Minibinder design against the FRG domain of Saliniramus fredricksonii

Target FRG domain: MVSASPTPDDFAKWAEFNGFMLSTSHAGWIFCGQGMRQGLAGCESYGLRPKAGRADCLGLRDYDSSLERLIFETFKRKSVRLVDANDYSDLDWLALAQHHGVPTRLLDWSSNPLVAAWFAVNGGNMDNDCKIFAILVPGIMRNRALTNPFAATHVSYAQTTPSIERVFRQHGVFTIYPDPDRDWDPDAENVPMHRLTIPAANRSFFRRILGKFGLDHQRLMTDIDGIGADLALRYLTDQEVAP

Starting binder: MRRENEELRDLFHRAYEILYKQGDTEGLWKLIDEEEKFTTDFYNNGRDIPDEDADFLKEWLRILRRR

Computed backbone of the complex, before any changes:
């Protein structure tokens, strides 16, 4: 595919993203990119909600916490022989499950807004708008330990562990949701938030610029699958592959 | 003179707004090249932008505003 010339709207949206980064330049800001899927129900506008709760807004099934637990425990049992997980906590297992696409009660956050933008514009259906959320989290909250993610009674925070470094090399945190089938309202907890919508039409421009800045699958992923996906994406979007 | 990240983000934001309104595609790509340089230093190395680079952007913005 021949790369289309950027439009004035592409540059305008990039300017808006720079304004978003300006508004969130304080060190306590963390970022989440959501690719937004067009599912069978077409639910494209859910707010801050983990994947375990998204089937409800798609009309596919009601949220079922017992099923979420069963899927998680099944993932652990089927995966124990495939990973060196001798010291994995349930949170470590949940983070690994999240990485492999299991619907969980976690959202991933990065300290780097470019990483969040990358996940937003590379995720979900390319025909849909995508979003970046930014929240301001005090440092003390980022350092709290949480040993049982299913016992949380409030939205909780956990930092990535060295055991999960492959998945979260971007210095991130998780938020853990006691009620995955509800949109989270950070304002109700006095957590400042900004959001940016990136229209579908601007996704390829964002991918191009983020790639130029050094953000690609190989850099954000450290396995052979990441390398293959990056090369395929470059072939489909830019028609140029670095040697 | 050392430059705060917030001031530099403001300069980029303003420069993008001027250039895209003017339809100056060559200027927009030059600005993207400048942003790549400063983004690499900030996010990859954890460093503030050097004063001379910030001064260059301030002067470029001043010229663009008078156009």
């Amino acid at each position: 595919m021949v790369s289309a010339s950027p439009t004035p709207d592409d540059f305008a949206k990039w300017a808006e993203f720079n304004g978003f980064m300006l508004s969130t330049s304080h060190a306590g800001w963390i970022f989440c990119g959501q690719g937004m899927r067009q599912g069978l129900a077409g639910c494209e506008s859910y707010g801050l909600r983990p994947k375990a709760g998204r089937a409800d807004c798609l009309g596919l099934r009601d949220y079922d916490s017992s099923l979420e637990r069963l899927i998680f425990e099944t993932f652990k049992r089927k995966s124990v022989r495939l990973v060196d997980a001798n010291d994995y906590s349930d949170l470590d297992w949940l983070a690994l499950a999240q990485h492999h696409g299991v619907p969980t009660r976690l959202l991933d956050w990065s300290s780097n807004p470019l990483v969040a933008a990358w996940f937003a514009v590379n995720g979900g259906n390319m025909d849909n708008d995508c979003k970046i959320f930014a929240i301001l989290v005090p440092g003390i909250m980022r350092n709290r330990a949480l040993t049982n993610p299913f016992a949380a009674t409030h939205v909780s925070y956990a930092q990535t562990t060295p055991s999960i470094e492959r998945v979260f090399r971007q210095h991130g945190v998780f938020t853990i949701y006691p009620d995955p089938d509800r949109d989270w309202d950070p304002d109700a907890e006095n957590v400042p938030m900004h959001r940016l919508t990136i229209p579908a039409a601007n996704r390829s421009f964002f991918r191009r610029i983020l790639g130029k800045f050094g953000l690609d699958h190989q850099r954000l992923m450290t396995d052979i699958d990441g390398i293959g996906a990056d090369l395929a994406l470059r072939y489909l979007t830019d028609q140029e592959v670095a040697p | 003179m050392r430059r705060e990240n917030e001031e530099l983000r403001d300069l980029f934001h303003r420069a993008y707004e001027i250039l895209y309104k003017q339809g100056d595609t060559e200027g927009l790509w030059k600005l993207i090249d400048e942003e790549e340089k400063f983004t690499t230093d900030f996010y990859n190395n954890g460093r503030d932008i050097p004063d001379e680079d910030a001064d260059f952007l301030k002067e470029w913005l001043r010229i663009l505003r008078r156009r």

All structures and outcomes here are predicted by a model rather than measured, so real binding may differ.

Trial 1. D10S, L28F and W29M change binder residues that touch, respectively, the target's Leu22, its Phe11, and its patch of Pro6, Phe11, Arg208 and Ile209. The variant is expected to be a weaker binder than the start. It has no reliable pose, so its contacts are unknown. Methionine may cover the patch less well than tryptophan's broad ring.

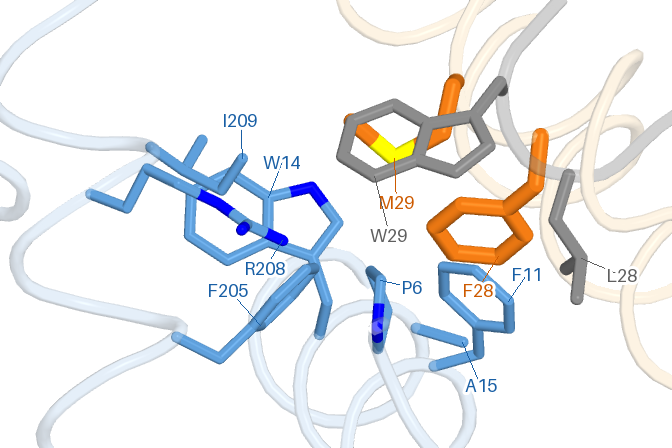
W29M and L28F near target Pro6, Phe11 and Ile209, with old side chains gray, new ones orange and target residues blue. Dashes in these pictures mark polar contacts in a single prediction; the text counts only contacts that most of the models share.

Trial 2. F12T replaces a binder ring that grazes target Asn18, and Y43R one that rests on target Asn112, Pro113 and Leu114. A weaker binder is expected. Its placement is uncertain, but charged arginine may suit this partly nonpolar surface less than tyrosine does.

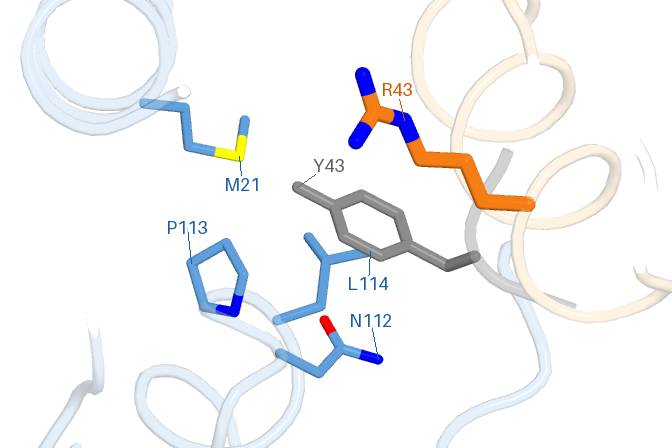
Y43R beside target Asn112, Pro113 and Leu114.

Trial 3. D10E, L28K and D33G alter the binder's contacts with target Leu22 and Phe11 and a salt bridge to target Lys212. This too is expected to be a weaker binder. No dependable contacts emerge. Glycine cannot form the bridge and may loosen the helix, while lysine brings charge to a hydrophobic contact.

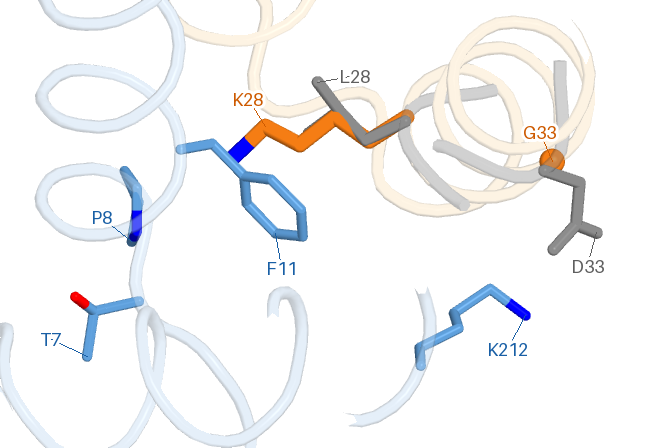
L28K and D33G with target Phe11 and Lys212.

Trial 4. I32Q changes a binder residue lying against target Phe11, Ile209 and Lys212, and D33Y changes its neighbor, which pairs with that lysine. The expectation is a weaker binder, leaving the start as the running best. The pose is unresolved, possibly because hydrophobic packing and a charge pair are given up together.

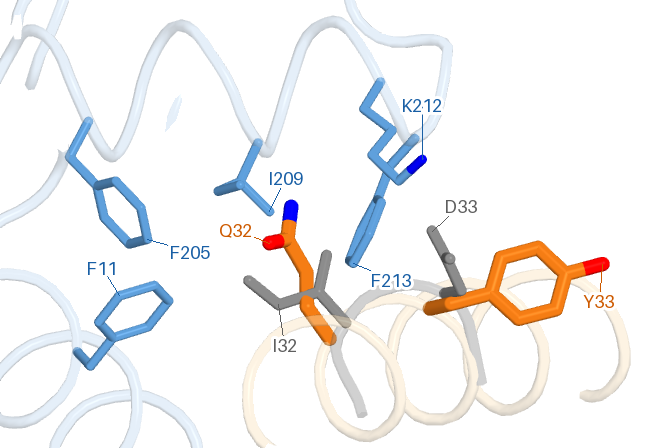
I32Q and D33Y near target Phe11, Ile209 and Lys212.

Trial 5. E6R replaces a glutamate on the binder's first helix that only brushes target Leu22 and Ser25, while F42Y changes a residue with no lasting target contact. The result is expected to be a much stronger binder and becomes the running best. Binder Arg6 lies against target Ser25 and His26 and hydrogen-bonds to the histidine. Binder Tyr42 gains no steady contact, so arginine's long reach is the likelier cause, though neither swap is tested alone.

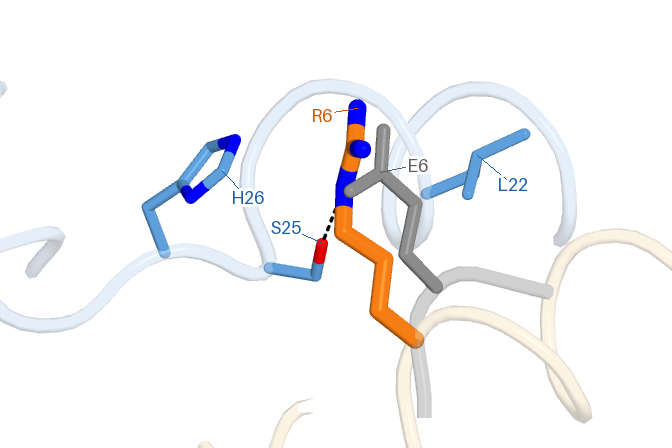
E6R with target Leu22, Ser25 and His26.

Trial 6. L28A, E35D and Y43W fall on the binder's second helix, where Leu28 touches target Phe11, Glu35 hydrogen-bonds to target Trp14 and Asn18, and Tyr43 meets target Asn112 and Leu114. A much weaker binder than the running best is expected. It cannot be placed reliably. Aspartate may be too short for those hydrogen bonds, and alanine offers little packing surface.

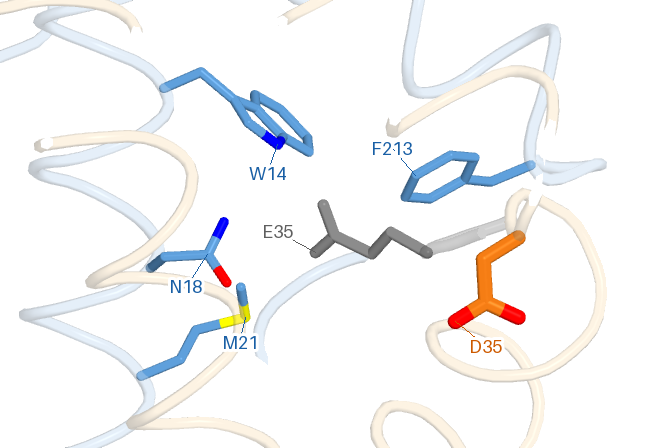
E35D near target Trp14, Asn18 and Phe213.

Trial 7. R6Q changes the binder arginine at target His26, and Y16M a tyrosine that hydrogen-bonds to target Trp14 and covers target Ala15 and Asn18. The pair is expected to give a much weaker binder. Its contacts are uncertain, but glutamine's shorter reach and methionine's lack of a ring and hydroxyl could both contribute.

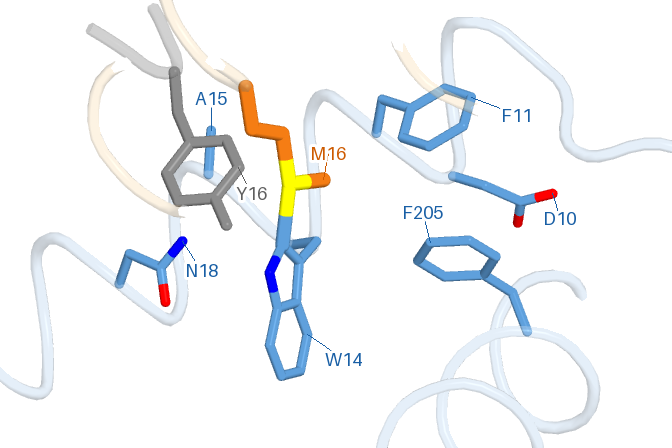
Y16M beside target Trp14, Ala15 and Asn18.

Trial 8. I32M, E36L and Y43E replace the binder's isoleucine at target Ile209, its glutamate salt-bridged to target Lys212, and its tyrosine at target Leu114. This variant is expected to be a much weaker binder. No clear pose results. Leucine cannot pair with the lysine, and glutamate probably packs poorly where the ring sat.

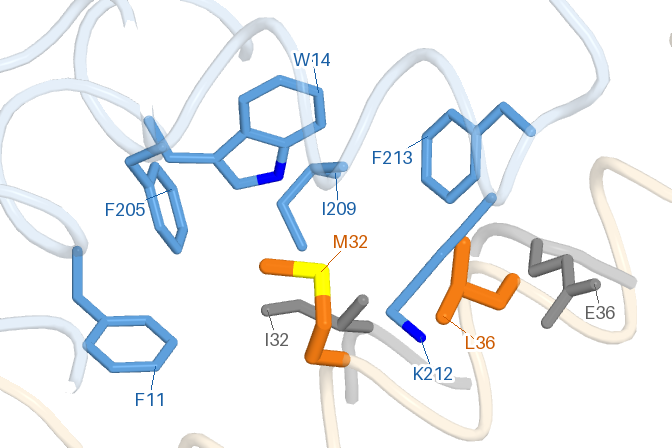
I32M and E36L with target Ile209, Lys212 and Phe213.

Trial 9. R9T and E35M change two binder residues that hydrogen-bond to target Asn18, and N44G one that skims target Phe213. Together they are expected to make a much weaker binder. The new interface is undetermined, though losing polar bonds to the target's helix is a plausible cause.

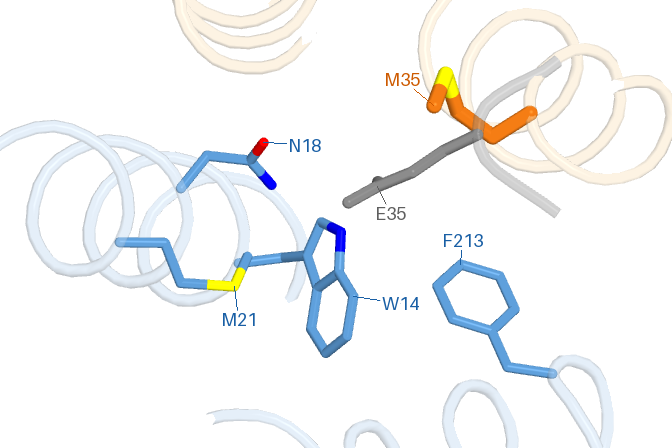
E35M near target Trp14, Asn18 and Phe213.

Trial 10. D10V and E36W replace two acidic binder residues, the first touching target Leu22, the second target Lys212 and Phe213. Again a much weaker binder is expected. There is no trustworthy pose to inspect, but tryptophan forfeits the salt bridge and may be too bulky here.

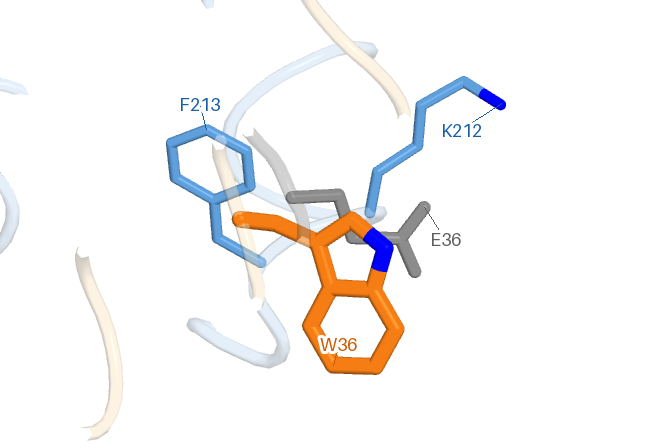
E36W beside target Lys212 and Phe213.

Trial 11. The swaps are H13I, E26D and E35Q. In the binder, His13 touches target Asn18 and Gly19, Glu26 has no steady partner, and Glu35 bonds to target Trp14 and Asn18. The design is expected to be a much weaker binder. Its position is unsettled. Glutamine keeps glutamate's length, so the missing charge may matter, although the other swaps could be responsible.

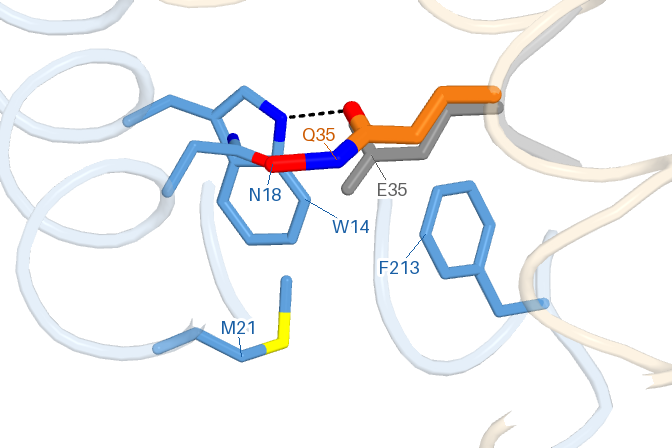
E35Q with target Trp14, Asn18 and Phe213.

Trial 12. L28Y, E35K and E36D alter binder residues facing target Phe11, Trp14 and Lys212, respectively. What results is expected to be a much weaker binder. Contacts cannot be assigned with confidence. Lysine cannot accept hydrogen bonds as glutamate does, and aspartate may fall short of the target lysine.

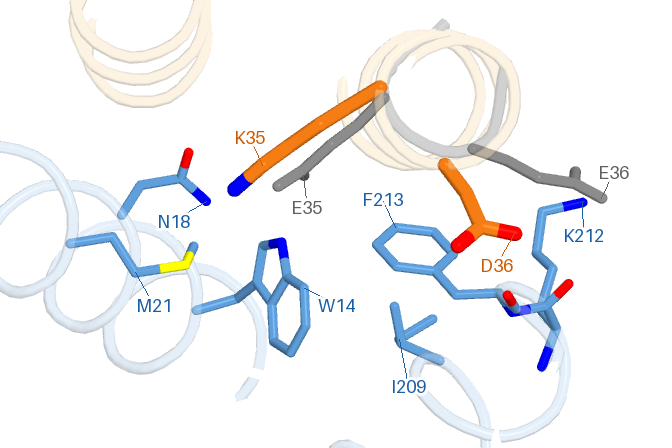
E35K and E36D near target Trp14, Asn18 and Lys212.

Trial 13. R9L replaces a binder arginine that hydrogen-bonds to target Asn18 and lies across target Met21 and Leu22. T39F replaces a threonine against target Leu114 and Phe213. A stronger binder is expected, and both swaps join the running best. Binder Leu9 keeps the two nonpolar contacts without the hydrogen bond, and binder Phe39 adds target Met21, while binder Glu35 stops packing against target Trp14. Fuller hydrophobic cover around the methionine probably explains the gain, but the credit cannot be divided.

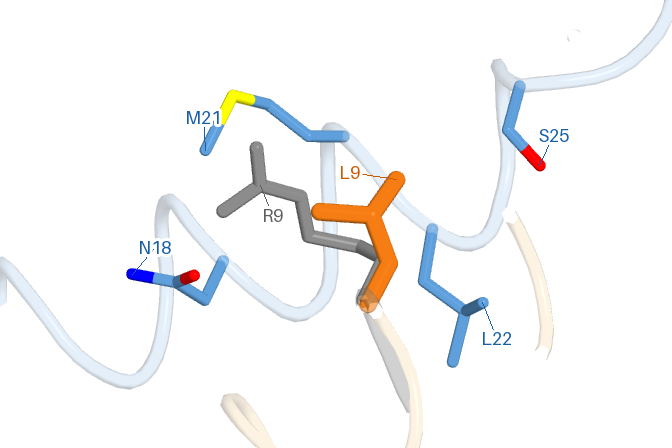
R9L with target Asn18, Met21 and Leu22.

Trial 14. H13V changes the binder residue over target Asn18 and Gly19, L28F the one at target Phe11, and L57M a third-helix residue without steady target contact. This design is expected to be a stronger binder and takes over as the running best. Binder Val13 adds target Leu22, and binder Phe28 spans target Phe11 and Trp14. Elsewhere, binder Thr25 gains target Phe11 as binder Ile32 loses it, and binder Tyr20 loses target Ala15. Broader nonpolar and aromatic packing may be the reason. L28F also appears in trial 1, which suggests that its companions or context caused that loss.

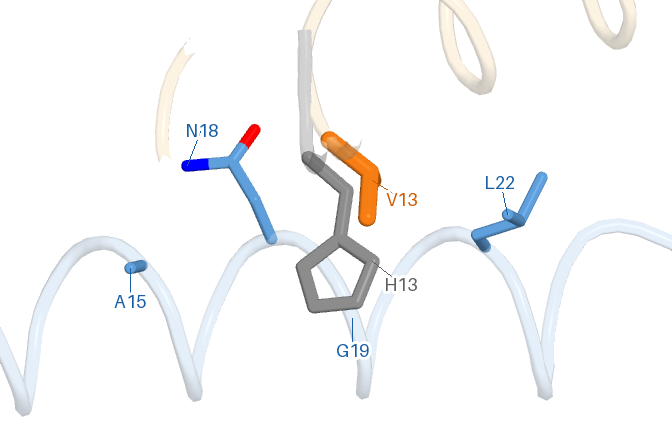
H13V beside target Asn18, Gly19 and Leu22.

Trial 15. F28V, E35M and Y43W replace the binder's ring at target Phe11 and Trp14, its glutamate bonded to target Trp14, and its tyrosine at target Asn112 and Leu114. The expected outcome is a much weaker binder. The pose changes: binder Val28 meets target Pro6, binder Met35 target Phe11 and Trp14, and binder Trp43 target Met21, Thr24, Ser25, Phe31 and Pro113. These contacts apparently fail to make up for the original arrangement.

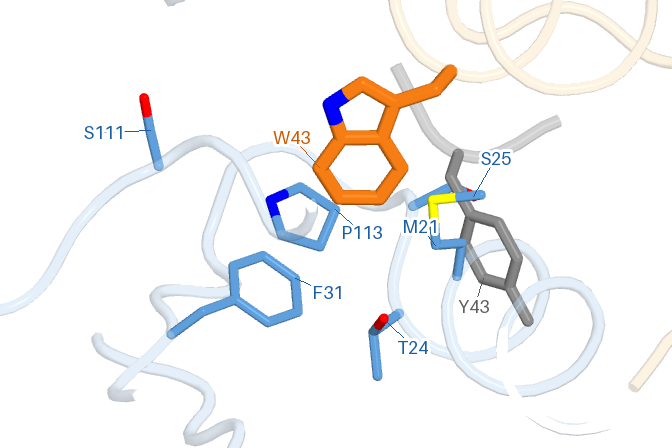
Y43W with target Met21, Thr24, Ser25, Phe31 and Pro113.

The best design comes from trial 14 and carries E6R, R9L, H13V, L28F, T39F, F42Y and L57M. Its interface is confidently predicted, and it is expected to be a much stronger binder than the start.

Final binder: MRRENRELLDLFVRAYEILYKQGDTEGFWKLIDEEEKFFTDYYNNGRDIPDEDADFMKEWLRILRRR

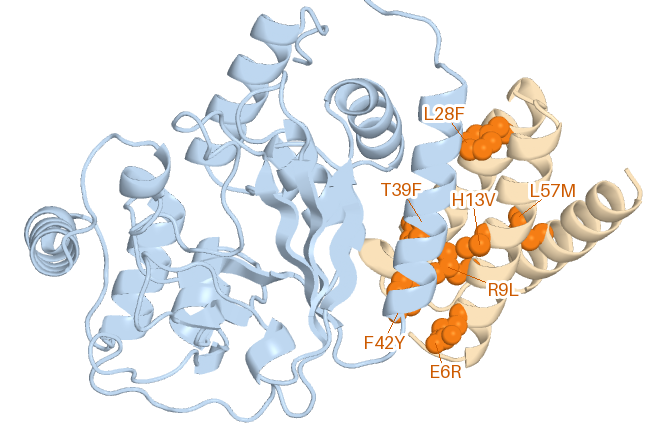
The whole final complex, with the target pale blue, the binder pale orange and side chains that differ from the start as orange spheres.

The predictions favor an interface carried by the binder's first two helices. On the first, they favor long, polar Arg6 at target Ser25 and His26, nonpolar Leu9 and Val13 around target Leu22, and Tyr16 hydrogen-bonded to target Trp14. On the second, they favor aromatic Phe28 at target Phe11 and Trp14, hydrophobic Trp29 and Ile32 at target Ile209, and the rings of Phe39 and Tyr43 around target Leu114. The binder's acids complete that face, with Glu35 bonded to target Trp14, and Asp33 and Glu36 paired with target Lys212.

The predictions disfavor shortening, neutralizing or reversing those acids, and replacing binder Asp10, Tyr16, Trp29, Ile32 or Tyr43. Because every trial combines swaps, each single-position preference remains an inference.